# Shaping a minibinder against an EsaB/YukD family protein

The target is an EsaB/YukD family protein from Lachnospiraceae, possibly a single domain of it. Its site consists mainly of strands and loops, mixing hydrophobic side chains with acidic ones and exposed backbone. A 64-residue minibinder meets this surface chiefly through its first and third helices.

Target sequence: MILVDIYIPSVDKNYDFQVNENISVDNLTMEISEMIGNETKSGKIRETEDFMLCSLDQNKVLKKYNTLKDCGIKNGSRLMLV

Starting binder: NDEASEEDIAKLRIVASAVREVVQGRGLSLEGFEKLADKAEGEVKSRKAKEIIRILRRIVRADN

Here is the predicted structure of the unmutated complex.
């Protein structure tokens, strides 16, 4: 399990997520999208949509089917959901 | 002033949407994205919003 900080520009909020580093990027993206959808009530924004998870530390978009570990994501990594 | 206003957040949403459009090939060119991001960076008032826009520009450049 690792703790990552996820900033979401569209709502200007940071969230701490404790996740298994073997989770795929697309599964983590889905979990974050579901959390935001519940908060906005509208939820239907397209839960499984084309949101992208980026690394603020590496300045790049993370590959969808890689795990966080494959992307070099560790405890304290800073991510952004765009 | 480091706190992002609702107006700054609205501009961040626009830039974030543009990142998806350029990276996912939805018709927005790199040049179009850079002009949109540059305008938004000049319009936002908070340092946080400016920094976020700068990071988004770096991400797009690295992807291309």
């Amino acid at each position: 399990m690792i703790l990552v900080d996820i900033y979401i520009p569209s709502v200007d909020k940071n969230y701490d997520f404790q996740v298994n580093e073997n989770i795929s990027v697309d599964n983590l993206t889905m979990e974050i999208s579901e959390m935001i959808g519940n908060e906005t009530k509208s939820g239907k924004i397209r839960e499984t949509e084309d949101f992208m998870l980026c690394s603020l530390d590496q300045n790049k978009v993370l590959k969808k089917y890689n795990t966080l570990k494959d992307c070099g994501i560790k405890n304290g990594s800073r991510l952004m959901l765009v | 002033n480091d706190e992002a206003s609702e107006e700054d957040i609205a501009k961040l949403r626009i830039v974030a949407s543009a990142v998806r459009e350029v990276v996912q090939g939805r018709g927005l060119s790199l040049e179009g994205f850079e002009k949109l991001a540059d305008k938004a960076e000049g319009e936002v008032k908070s340092r946080k919003a400016k920094e976020i826009i700068r990071i988004l520009r770096r991400i797009v450049r690295a992807d291309n």

All structures and binding outcomes here come from computer prediction, not measurement. Each step alters the parent, meaning the best design so far, and is judged against it.

## Step 1

What is the verdict on L to M at position 56? In the binder's third helix, L56 rests against target M80.

It is predicted to be beneficial, and this design becomes the parent. Binder M56 keeps the M80 contact and also reaches target P9. The longer, more flexible side chain probably adapts better to this hydrophobic patch.

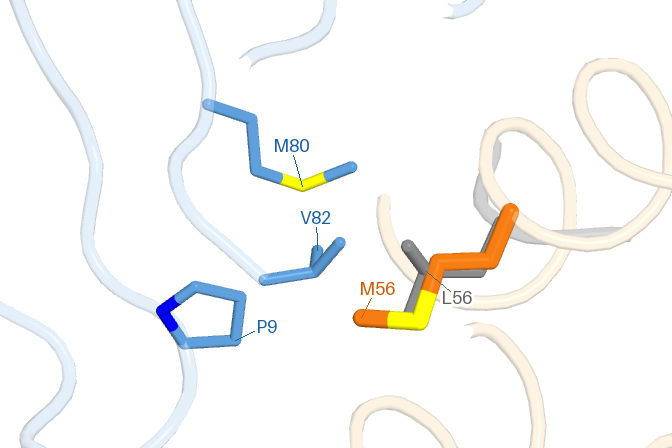
L to M at position 56 near target P9, M80 and V82, with the old side chain gray, the new one orange and target residues blue. Throughout, dashed lines are the polar contacts of just the one model drawn; only those that persist from model to model count as bonds in the text.

## Step 2

Do R to E at position 20 and Q to E at position 24 improve recognition? Both lie in the first helix. Binder R20 touches target D50, M52 and V82 and hydrogen-bonds to the V82 backbone. Binder Q24 touches target M52 and bonds to the D50 backbone.

No, predicted recognition is about the same, and the parent stays. The binder shifts: E20 touches target M52 and forms a salt bridge with target K64, while E24 has no lasting partner. Binder R13 trades target S10 for F51. The new arrangement may offset the lost bonds.

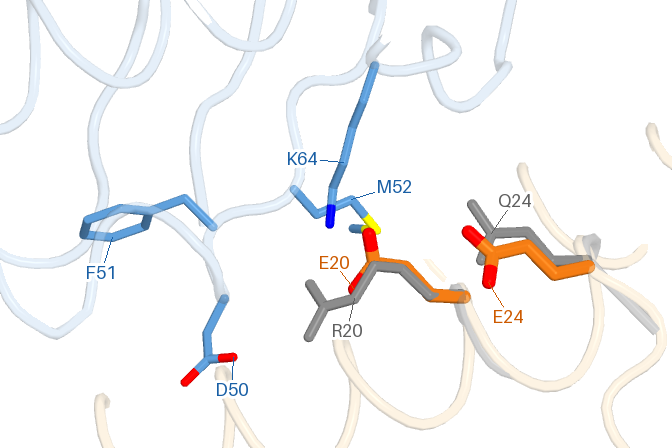
R to E at position 20 and Q to E at position 24 near target D50, F51, M52 and K64, with the old binder overlaid on the new pose.

## Step 3

Is a design with I to T at position 52 at least as good as the parent? Binder I52, in the third helix, leans on target Y7.

Yes, it roughly matches the parent in predicted binding, but is not carried forward. Binder T52 touches target Y7 and P9. Threonine is branched like isoleucine, which may preserve the fit despite its smaller size and polar hydroxyl.

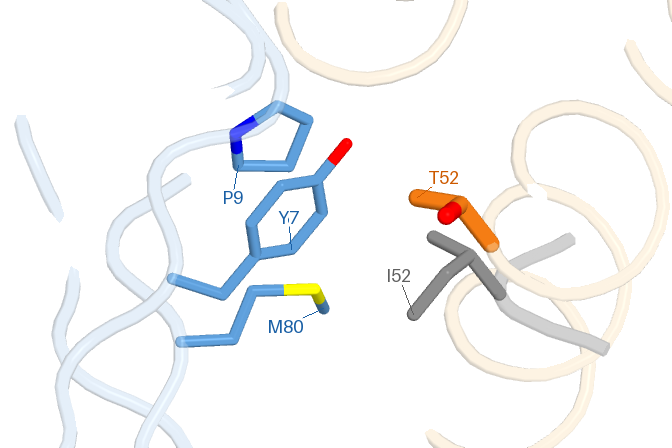
I to T at position 52 beside target Y7, P9 and M80.

## Step 4

What does V to A at position 19, together with I to T at position 52, do to the interaction? Binder V19, in the first helix, only grazes target M52 and V82, while binder I52 contacts target Y7.

The modelled interaction tightens, and both replacements enter the parent. Binder A19 remains peripheral, and T52 meets target Y7 and P9. Elsewhere, binder V23 gains target V61, I55 gains target M80, and M56 moves from target P9 and M80 to V82. Binder Q24 leaves target M52. Since threonine alone was neutral, alanine seems to matter, by itself or in combination, perhaps by letting the helices settle differently.

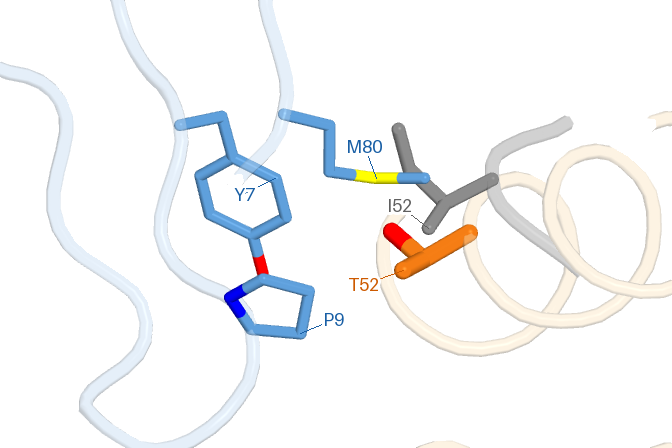
I to T at position 52, one of this step's replacements, with target Y7, P9 and M80.

## Step 5

Does A to Q at position 16 disrupt association? Binder A16 sits in the first helix against target V82.

No, predicted association is essentially unaffected, and the parent is kept. Binder Q16 touches target P9 and V82 and hydrogen-bonds to the backbone of target S10 and L81. Those bonds may only repay the cost of taking a polar group out of water.

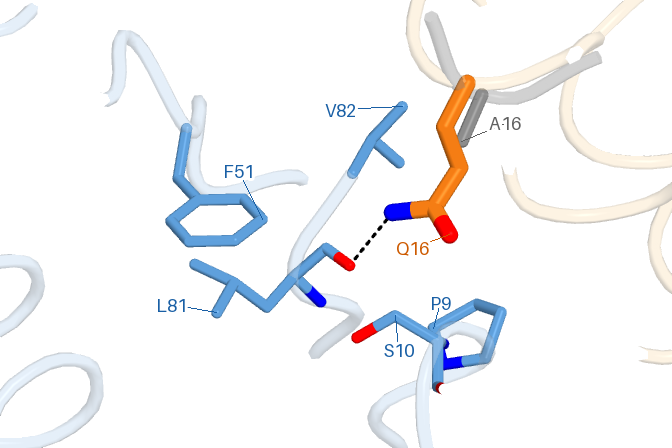
A to Q at position 16 among target P9, S10, F51, L81 and V82.

## Step 6

Is D to E at position 2 an improvement? Binder D2, in the opening loop, makes no stable contact with the target.

No, computed binding is neither better nor worse, so the parent stands. Binder E2 also finds no partner, as might be expected when the same charge stays away from the interface.

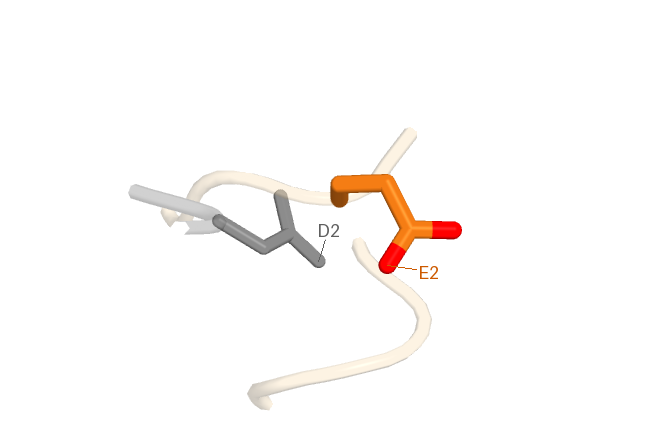
D to E at position 2, with the old binder overlaid on the new pose and no target residue near enough to draw.

## Step 7

What is the verdict on A to W at position 16? The parent's small A16 contacts target V82.

It is predicted to be strongly detrimental and is dropped. Binder W16 touches target P9 and V82, but binder L12 loses target P9, and R13 loses its hold on target S10. Flexible glutamine was tolerated here, so the bulky, rigid ring probably pushes this stretch of helix away.

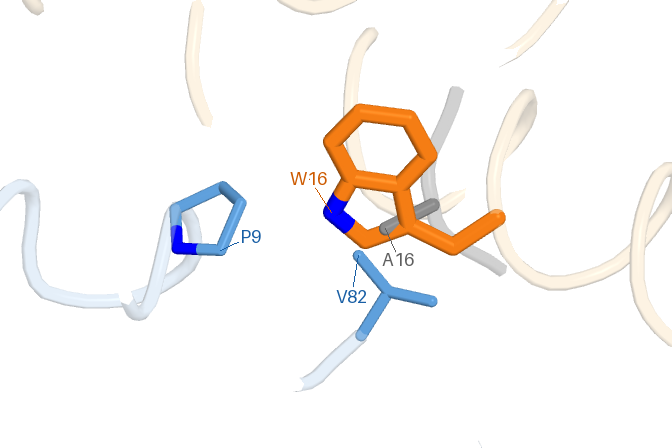
A to W at position 16 beside target P9 and V82.

## Step 8

Does R to N at position 13 improve recognition? Binder R13, in the first helix, lies against target S10 and hydrogen-bonds to its backbone.

No, predicted recognition worsens, and arginine stays. Binder N13 still touches target S10 but lacks the bond, probably because it is too short.

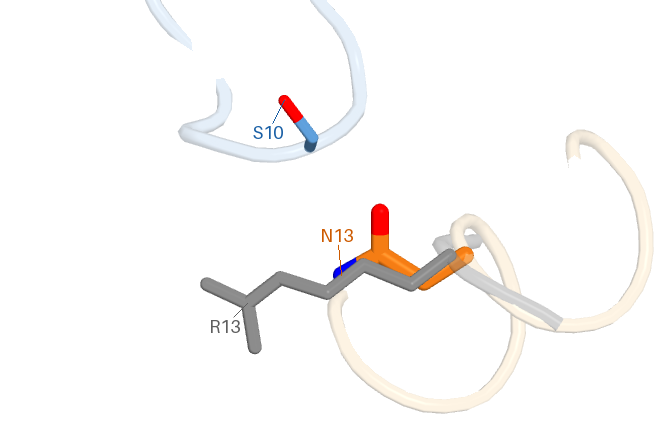
R to N at position 13 next to target S10.

## Step 9

Does a design with R to E at position 20 and T to I at position 52 hold its own against the parent? Binder R20 contacts target D50, F51, M52 and V82 and bonds to the V82 backbone. Binder T52 touches target Y7 and P9.

No, it falls far short in the prediction and is discarded. No reliable bound arrangement emerges, so its contacts cannot be read. Glutamate near target D50 could be repelled, yet it was tolerated in step 2, in a different sequence and a shifted pose. Neither replacement can be blamed alone.

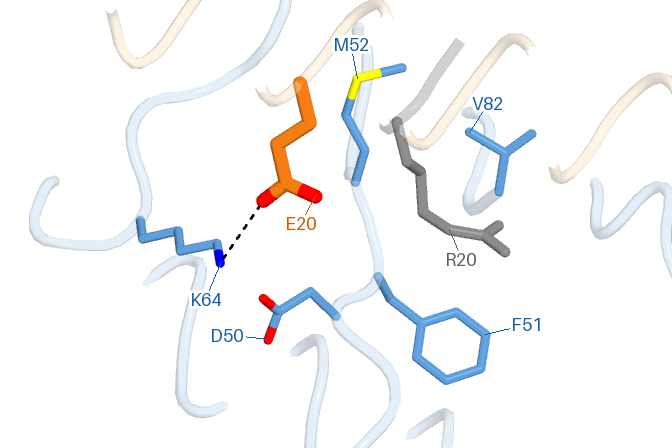
R to E at position 20, with target D50, F51, M52, K64 and V82.

## Step 10

What does R to Y at position 20 do to the interaction? Binder R20 spans target D50, F51 and M52 and bonds to the backbone of V82, the last residue of the target chain.

The modelled interaction loosens, so the parent remains. Binder Y20 keeps target D50, F51 and M52 but leaves V82, bonding to the target E49 backbone instead. Binder Q24 also loses its bond to target D50. In this pose, arginine's reach and charge probably suit the acidic surroundings better.

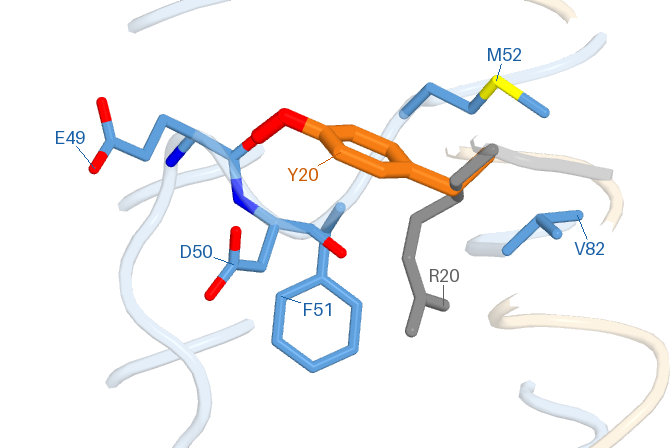
R to Y at position 20 among target E49, D50, F51, M52 and V82.

## Step 11

Do I to V at position 59 and A to G at position 62 disrupt association? In the third helix, binder I59 nestles against target C54, N59 and K60, while A62 just brushes target N59.

Yes, predicted association suffers, and neither is kept. Binder V59 retains those partners and adds target V61, which binder D63 also reaches. G62 remains marginal. The contacts do not explain the loss. Either valine's smaller surface or glycine's tendency to destabilize helices could contribute.

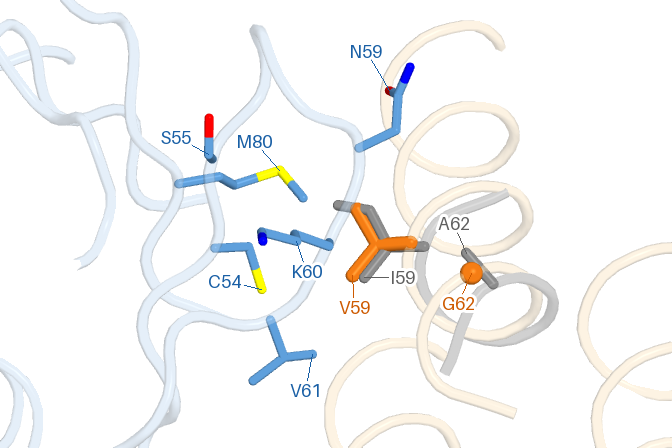
I to V at position 59 and A to G at position 62 near target C54, N59, K60 and V61.

## Step 12

Is R to H at position 20 with I to V at position 55 an improvement? Binder R20 links target D50, F51 and M52 with V82. Binder I55, in the third helix, touches target L56 and M80.

No, it is a large predicted regression, and the parent is unchanged. Binder H20 bonds to the backbone of target D50 and F51 but loses V82, and Q24 loses its bond to target D50. Binder V55 keeps only target M80, which binder M56 now also touches. The losses around position 20 echo those with tyrosine, but either shorter side chain may be responsible.

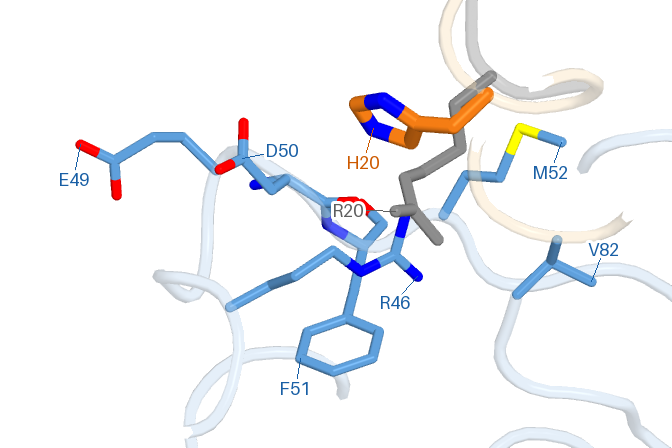
R to H at position 20 near target D50, F51, M52 and V82.

## Step 13

What is the verdict on R to Q at position 26? Binder R26, in the loop after the first helix, forms a salt bridge with target D50.

It is predicted to be neutral and is not adopted. Binder Q26 has no persistent target contact, suggesting that this bridge at the edge of the site contributes little.

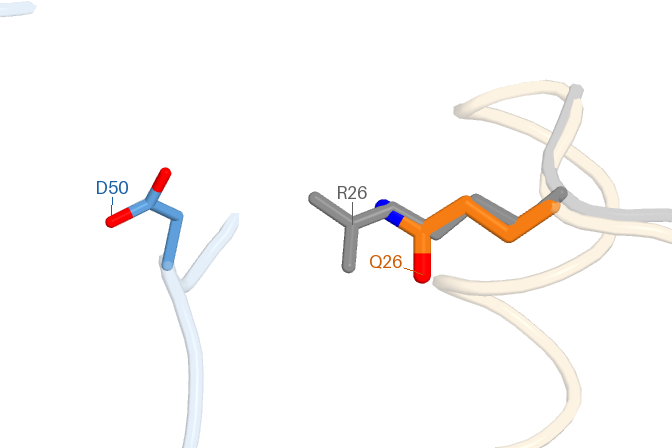
R to Q at position 26 near target D50.

## Step 14

Does I to Y at position 9 improve recognition? Binder I9, early in the first helix, rests against target D12.

No, predicted recognition worsens sharply, and isoleucine stays. Binder Y9 touches and hydrogen-bonds to target D12. Farther along, binder Q24 and R26 lose their links to target D50, although R20 gains a bond to its backbone. The large ring may tilt the helix.

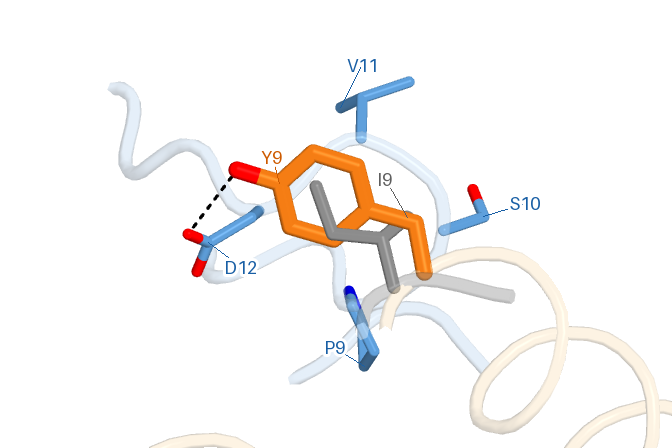
I to Y at position 9 beside target P9, S10, V11 and D12.

## Step 15

Does a design with A to P at position 4 at least equal the parent? Binder A4, in the opening loop, makes a backbone hydrogen bond to target D12.

Yes, it surpasses the parent in predicted binding and takes its place. Binder P4 gives up that bond and lies against target D12, while binder E3 comes close to the same like-charged residue. Proline may stiffen the loop in a useful shape, outweighing both apparent costs.

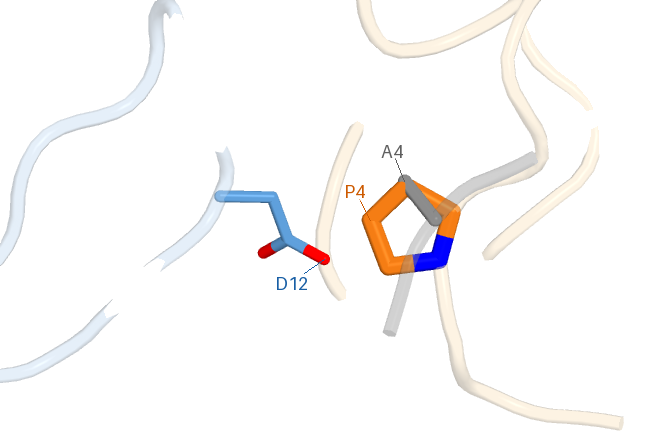
A to P at position 4 next to target D12.

## Step 16

What does I to S at position 9 do to the interaction? Binder I9 still sits against target D12.

The modelled interaction loosens, and the parent is retained. Binder S9 scarcely reaches target D12. Together with the tyrosine result, this suggests a space suited to a medium-sized nonpolar side chain.

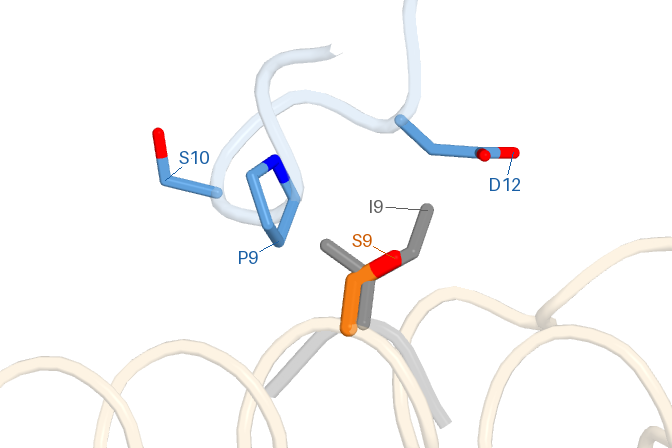
I to S at position 9 near target P9, S10 and D12.

## The resulting design

The best design comes from step 15 and combines P4, A19, T52 and M56. Its interface is modelled with confidence, and it is predicted to bind far better than the starting design.

Final binder: NDEPSEEDIAKLRIVASAAREVVQGRGLSLEGFEKLADKAEGEVKSRKAKETIRIMRRIVRADN

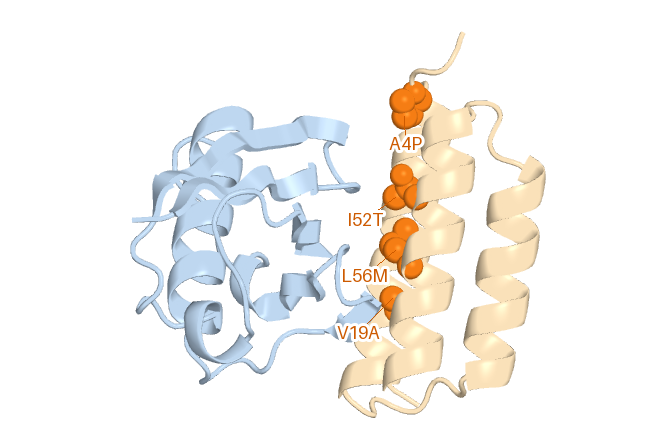
The whole final complex, with the target pale blue, the binder pale orange and side chains that differ from the start as orange spheres.

## What this target wants

The predictions favor a largely hydrophobic interface secured by hydrogen bonds to the target's backbone. In the first helix, they favor a medium-sized nonpolar residue at position 9 against target D12, and long arginines at 13 and 20 reaching the backbone of target S10 and V82. Binder Q24 bonds to the target D50 backbone, while L12 and V23 supply nonpolar contacts, though none was varied alone. Position 16 accepts alanine or flexible glutamine. Proline is favored at 4, and alanine at 19 alongside threonine at 52.

In the third helix, flexible methionine is favored at 56. Isoleucines at 55 and 59 cover target M80 and C54 and are worth keeping, although each was shortened only alongside another replacement.

The predictions argue against large rings at 9, 16 and 20, and against short polar residues at 9 and 13. Glutamate at 20 is risky, being tolerated in only one of two settings. Positions 2 and 26 appear forgiving. Extra hydrogen bonds alone bring no dependable predicted gain, so judge each replacement by what happens across the whole interface.